The target was the glucose-subfamily PTS system IIA subunit from Thermanaerovibrio: MISGWFKPRELKILSPFTGILRPLSEVPDQVFSQRLVGDGLAVEPTQGLVLSPVEGTIEVLMDSGHAFGVRTPDGVEVLIHIGIDTVNLKGEGFEALRRQGDRVSAKEPVIRFHLDLIRQKAPSILSPVVITTGQVVRVLKDPGSSVCAGEEIISYKP

The starting design was a 78-residue minibinder: MVEELKERIRKLLKKVRRAKSPKDIPEEDFVELWDLYEEASEVAKDPGVSEEDKDELYELMGLIEKVLYIFYRRGYRR

Co-folded model of the target and the binder:
């Protein structure tokens, strides 16, 4: 084998939010913080727009518009959940810009949300971004860093 | 009736909590949880449902979602 010529590719997941990166362990919901759903990180959003973190298909978009999942052509699924327990807002403050089944490009807007309303009414604005299909992730930016939506935050190997 | 729906949801959630691991939950329970979630969402939109009942349905939907997110990694969709 030619040493170093064909390194395994690392693929990237982009931040769906503009905000501050937080460890997944800080999410006040055990299904996320204990990685029962998957590995990843969270973002504390500072703007009310959510982009798709990858190119793919929206496999699920929750009826209230507070969470969605995107599946890549190579079979990786990323779940984005806006805040915690935000289903209890009954759809208030969320506007889905895409539909379940839509194909999306990376960085394409998927959901607009009313940041101040969610911050006021939800137990936490901390928003998990997790790979649900079991890949090992490497976090590319230190917790506490600011990110803009569309910046690379996670790499994984297929 | 709203009370019957809430009871069906609570019974299924209690059943799935008996599993030793989320991965041990049967596929038919996952399908039923999705069905109950959708039914709860539709019932909660009915203007004849009290605000108290609506609040309880959304709370139950939140509990269902946590189970559904775990199943999502298993690739099940409706």

The site was a hydrophobic patch, including target Phe32, Val37, Val60, Met62, Leu79 and Val87, with His66 and His81 alongside and charged residues such as Asp29, Asp63, Glu77, Asp85 and Lys90 around it. Binder helix 3 lay across the patch, helped by helix 2 and the C-terminal loop. All structures and binding effects here came from computation rather than experiment.

## Variant 1: positions 65 and 69

Mutating glutamate 65 to valine and tyrosine 69 to leucine, both in helix 3, gave a large predicted loss. Glu65 had hydrogen-bonded to target His66, while Tyr69 had covered the patch and bonded to target His81. The variant could not be placed reliably, so blaming those missing bonds is only an inference.

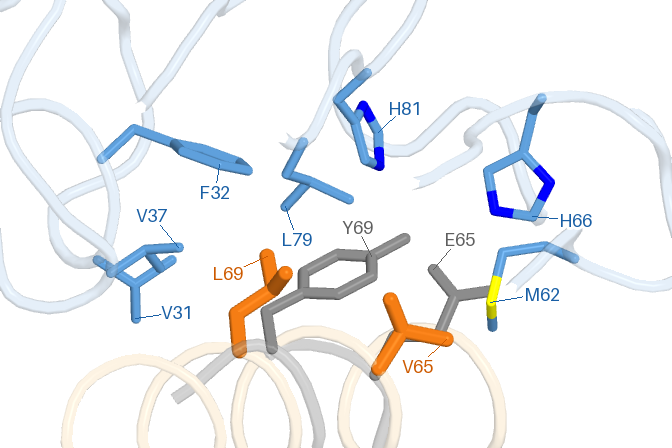
Glutamate 65 to valine and tyrosine 69 to leucine, overlaid on the parent pose, with old side chains gray, new ones orange and target residues, including Phe32, His66 and His81, blue. Dashes in these pictures mark polar contacts in a single prediction; the text counts only contacts that most of the models share.

## Variant 2: positions 70 and 77

With isoleucine 70 to tyrosine and arginine 77 to glutamine, a much weaker binder was expected. Tyr70 still touched target Leu36, but Gln77, in the loop, lacked the charge for arginine's salt bridge to target Glu59. Binder Tyr69 also lost its hydrogen bond.

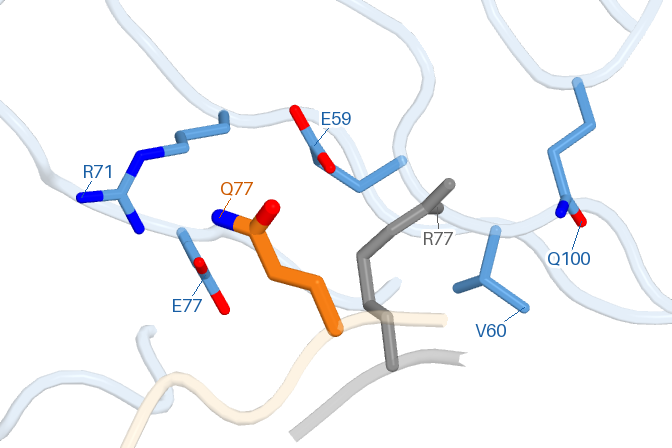
Arginine 77 to glutamine, near target Glu59, Arg71 and Glu77.

## Variant 3: positions 69 and 72

Tyrosine 69 to phenylalanine and tyrosine 72 to methionine brought a predicted gain. Phe69 gave up the bond to target His81 but added contact with Met62, while Met72 kept only target Val60. A nonpolar ring may suit the patch, though neither mutation was tested alone. Both entered the parent sequence.

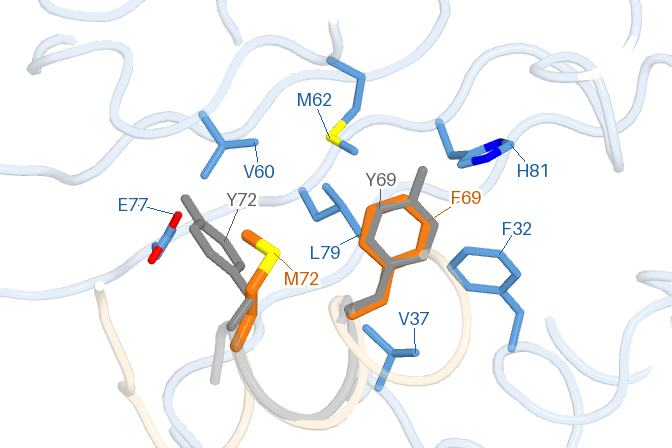
Tyrosine 69 to phenylalanine and tyrosine 72 to methionine, with target Val60, Met62 and His81.

## Variant 4: positions 67 and 70

Valine 67 to alanine and isoleucine 70 to valine were expected to make a stronger binder. Position 67 had no lasting target contact either way, and Val70 retained target Val31 and Leu36. Elsewhere, binder Glu65 gained a hydrogen bond to target His81, and binder Glu59 a backbone bond with target Asn88. Smaller side chains may have let helix 3 settle differently. Both were carried forward.

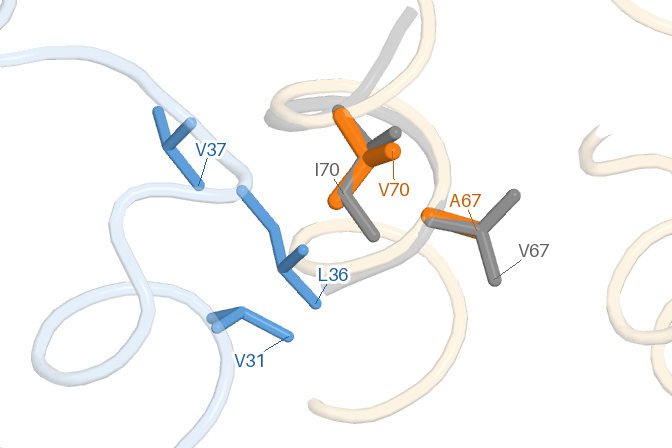
Valine 67 to alanine and isoleucine 70 to valine, with target Val31, Leu36 and Val37.

## Variant 5: positions 70 and 73

Valine 70 to phenylalanine with arginine 73 to tryptophan produced a large predicted loss. Phe70 lost target Val31, and Trp73 kept neither of arginine's partners, target Val37 and Thr132. Both hydrogen bonds gained in variant 4 disappeared, suggesting that the bulky rings displaced the helix.

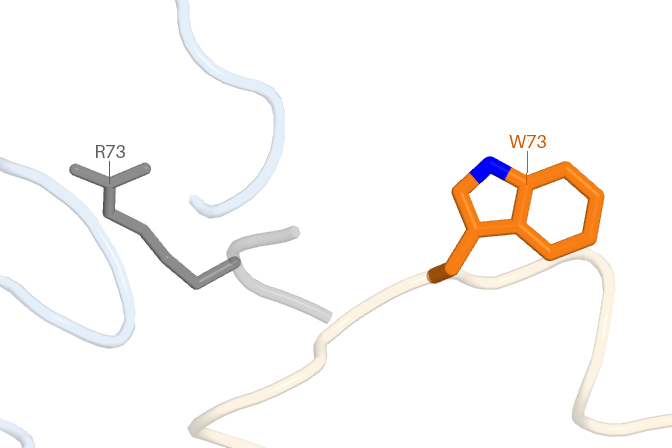
Arginine 73 to tryptophan, with the parent overlaid on the new pose and no target residue near enough to draw.

## Variant 6: positions 37 and 61

Changing tyrosine 37 to isoleucine in helix 2 and methionine 61 to lysine in helix 3 weakened predicted binding sharply. Ile37 only grazed target Met62, where the tyrosine had rested. Lys61 gained a salt bridge to target Asp63 and a hydrogen bond to Ser64, but these apparently could not compensate, and binder Glu65 lost its His81 bond.

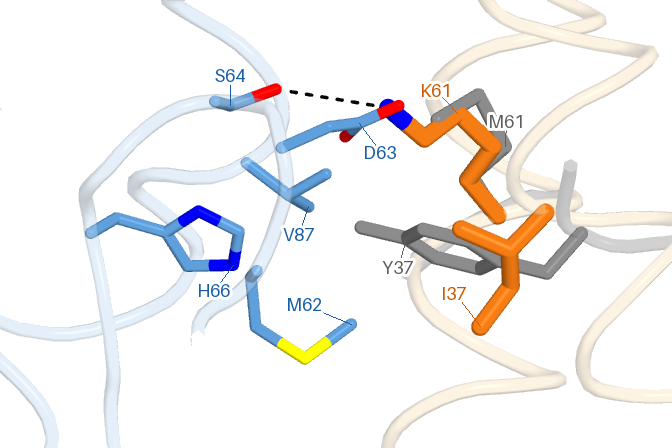
Tyrosine 37 to isoleucine and methionine 61 to lysine, near target Met62, Asp63 and Ser64.

## Variant 7: positions 77 and 78

The loop mutations arginine 77 to lysine and arginine 78 to tyrosine led to a large predicted loss. Arg77 had paired with target Glu77 in the parent sequence, whereas Lys77 paired with target Glu59. Neither residue at 78 engaged the target steadily. These contacts do not explain so large a drop.

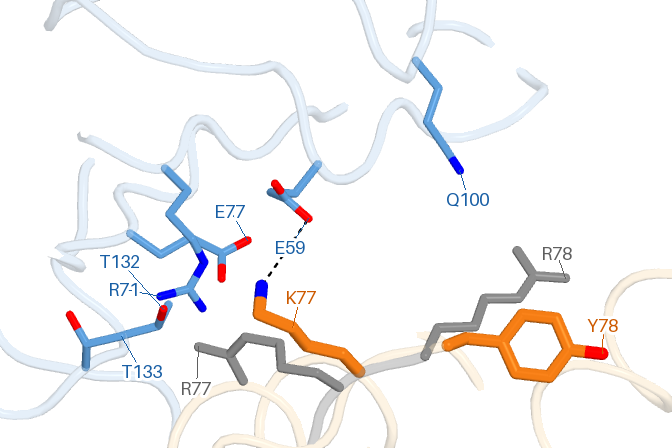
Arginine 77 to lysine and arginine 78 to tyrosine, near target Glu59, Arg71 and Glu77.

## Variant 8: positions 66 and 78

Lysine 66 to tyrosine plus arginine 78 to serine was expected to give a far weaker binder. Tyr66 replaced salt bridges to target Asp29 and Asp85 with hydrogen bonds, probably a poor exchange beside two negative charges. Ser78 made no stable contact, and binder Glu65 lost its His81 bond.

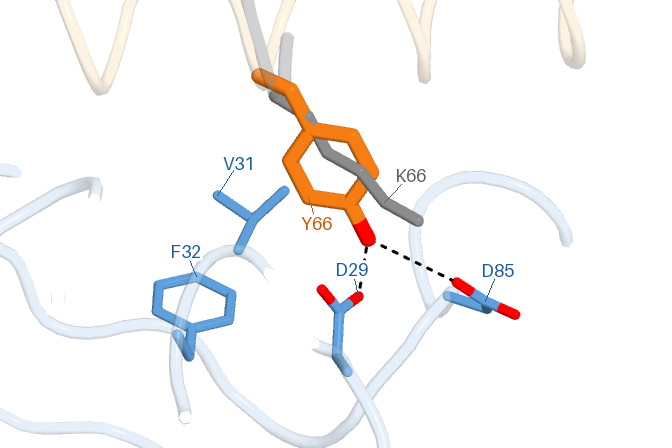
Lysine 66 to tyrosine, beside target Asp29, Val31 and Asp85.

## Variant 9: positions 58 and 66

For tyrosine 58 to glutamine and lysine 66 to asparagine, both in helix 3, the predicted loss was large. Gln58 kept target Lys90 but lost Val87, and the short, neutral Asn66 touched only target Val31. The missing ring and the missing salt bridges could each have contributed.

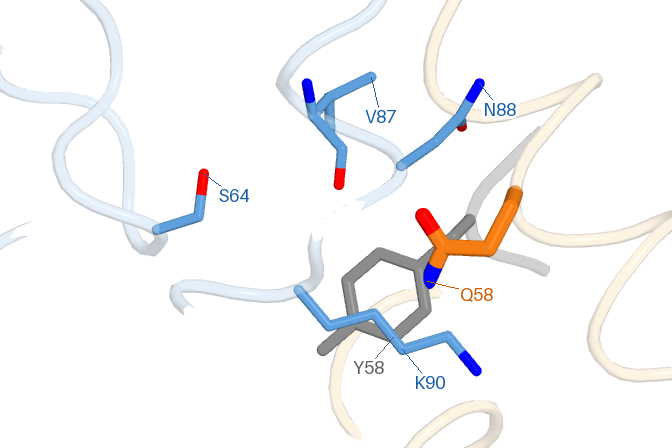
Tyrosine 58 to glutamine, near target Val87 and Lys90.

## Variant 10: positions 65 and 77

Glutamate 65 to glutamine and arginine 77 to tyrosine caused a steep predicted loss. Gln65 preserved the bonds to both target histidines, while Tyr77 merely brushed the target's Glu59 and Glu77. The lost salt bridge was the more visible explanation, although the charge at 65 may also have mattered.

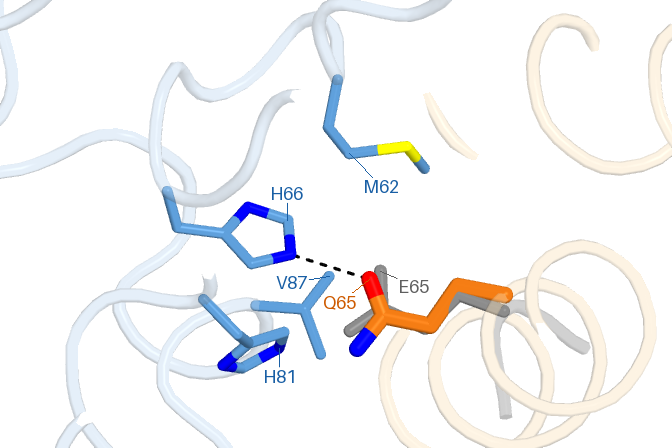
Glutamate 65 to glutamine, beside target His66 and His81.

## Variant 11: positions 62 and 72

Mutating glycine 62 to tryptophan and methionine 72 to serine was expected to yield a weaker binder. Gly62 had scarcely reached target Val87, whereas Trp62 lay against His81, Ile84, Asp85 and Val87. Position 72 stayed marginal. Binder Glu65 lost its His81 bond and Lys66 its Asp85 bridge, so the new ring may have crowded its polar neighbours.

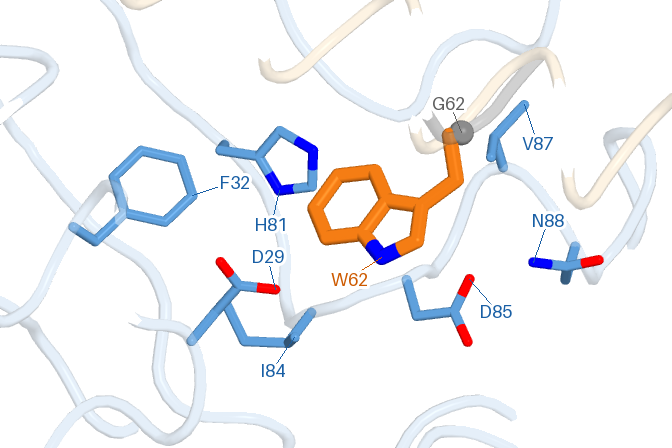
Glycine 62 to tryptophan, with target His81, Ile84, Asp85 and Val87.

## Variant 12: positions 58 and 73

Tyrosine 58 to tryptophan with arginine 73 to threonine resulted in a large predicted loss. Trp58 added target Ser64, but Thr73 fell short of target Thr132, and binder Met61 came off target Val87. The contacts did not single out a cause.

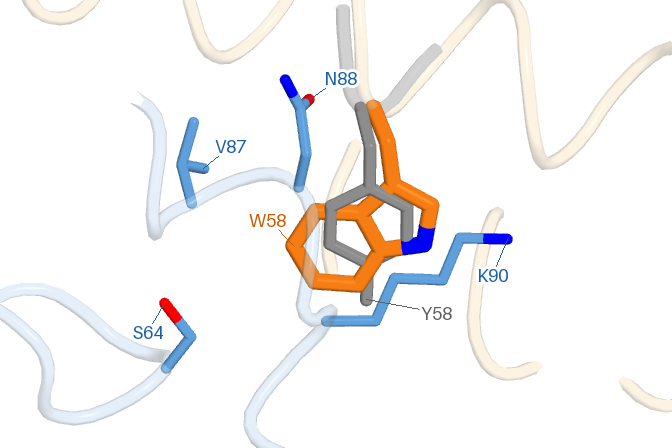
Tyrosine 58 to tryptophan, near target Ser64, Val87 and Lys90.

## Variant 13: positions 69 and 73

Phenylalanine 69 to tryptophan and arginine 73 to glycine gave a predicted gain. Trp69 kept the smaller ring's contacts and added target Phe32, Val60 and Ala67, while Gly73 only skimmed the surface where arginine had lain. Wider hydrophobic coverage, less bulk at 73, or both may have helped. The pair joined the parent sequence.

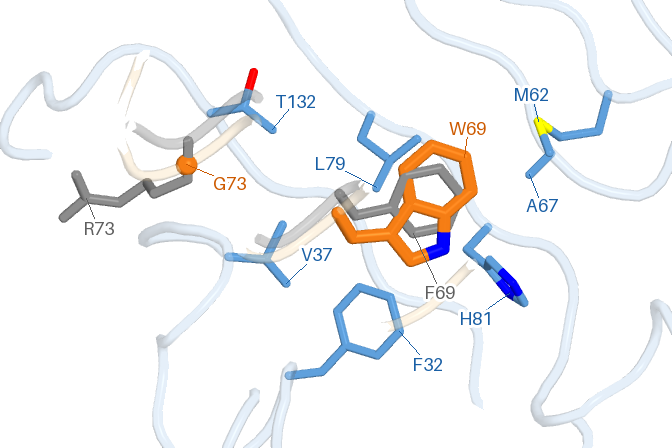
Phenylalanine 69 to tryptophan and arginine 73 to glycine, with target Phe32, Val37, Ala67 and Thr132.

## Variant 14: positions 65 and 73

With glutamate 65 to methionine and glycine 73 to arginine, the design was expected to be a far weaker binder. No dependable binding arrangement emerged. Methionine cannot reproduce glutamate's bonds to the target histidines, and arginine, tolerated earlier, may have fitted poorly beside binder Trp69.

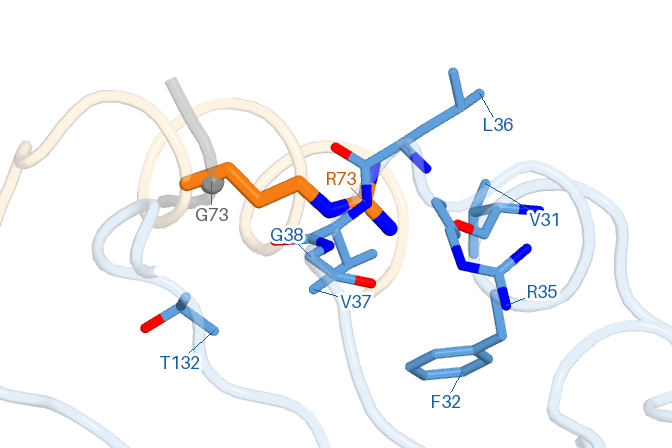
Glycine 73 to arginine, overlaid on the parent pose near target Leu36, Val37 and Thr132.

## Variant 15: positions 59 and 69

Glutamate 59 to asparagine and tryptophan 69 to phenylalanine left predicted binding essentially unchanged, and the parent sequence was kept. Position 59 still only grazed target Asn88, while Phe69 gave up target Phe32, Val60 and Ala67. Unless Asn59 compensated, those contacts added little, hinting that Gly73 contributed to variant 13's gain.

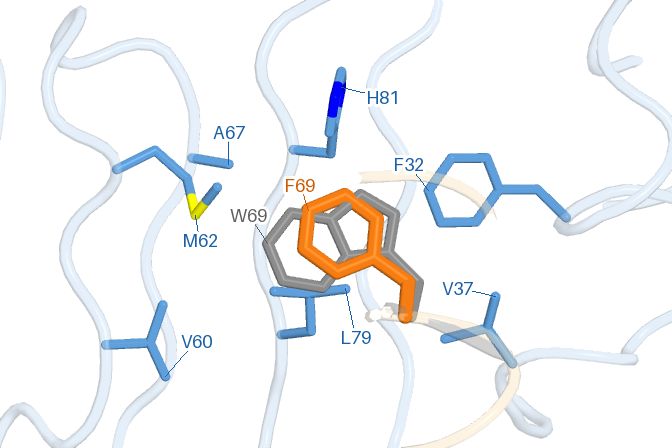
Tryptophan 69 to phenylalanine, with target Phe32, Val60, Ala67 and Leu79.

## Variant 16: positions 58 and 70

Tyrosine 58 to leucine and valine 70 to proline incurred a large predicted loss. Leu58 lost target Val87, and position 70 shifted from target Val31 to Leu36 and Val37. Proline may have distorted helix 3, consistent with binder Glu65 losing its His81 bond.

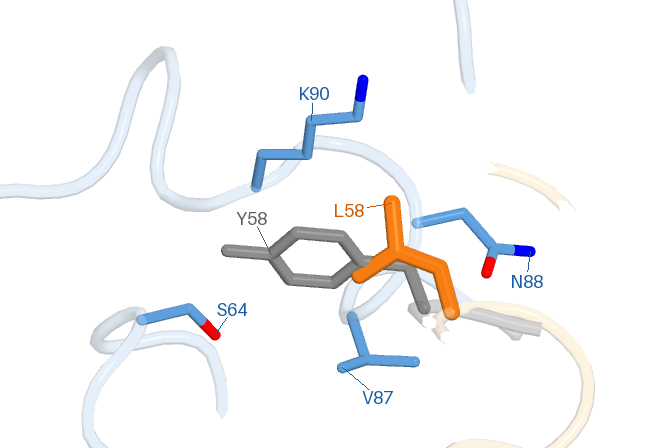
Tyrosine 58 to leucine, near target Val87 and Lys90.

## Variant 17: positions 69 and 77

Pairing tryptophan 69 to phenylalanine with arginine 77 to leucine was expected to make a much weaker binder. Phe69 again covered less of the patch, and Leu77 lost arginine's salt bridge to target Glu77 and its hydrogen bond to the Thr132 backbone. Because variant 15 tolerated Phe69, losing Arg77 was the likelier cause.

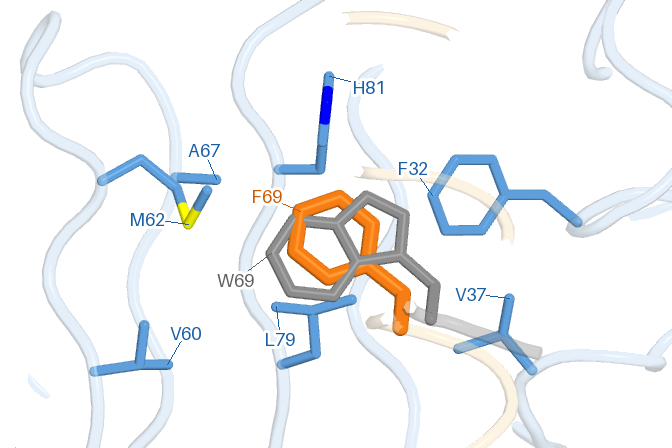
Tryptophan 69 to phenylalanine, with target Val37, Met62, Leu79 and His81.

## The resulting design

Variant 13 was the best overall, with a large predicted gain over the start: MVEELKERIRKLLKKVRRAKSPKDIPEEDFVELWDLYEEASEVAKDPGVSEEDKDELYELMGLIEKALWVFMGRGYRR

It differed from the starting design at Ala67, Trp69, Val70, Met72 and Gly73.

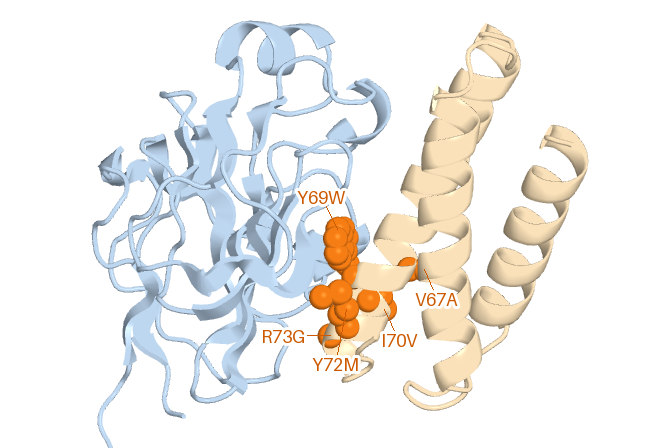
The whole final complex, with the target pale blue, the binder pale orange and side chains that differ from the start as orange spheres.

The predictions favor an aromatic ring at binder position 69, tryptophan or phenylalanine, over the hydrophobic patch. Around it they favor Glu65 facing target His66 and His81, Lys66 bridging target Asp29 and Asp85, and Arg77 reaching target Glu77. Binder Tyr58 and Met61 covered target Val87, and binder Trp34 and Tyr37 covered target Met62. The polar links from binder Ser41 and Lys45 to target Asp63, and from binder Asp55 to target Lys90, persisted but were never varied.

Since mutations came in pairs, each positional preference remains an inference. On that basis, the predictions favor small residues at 67, 70 and 73, and argue against neutralizing 65, 66 or 77, replacing Tyr58, putting proline in helix 3, or adding large rings at 62, 70 or 73.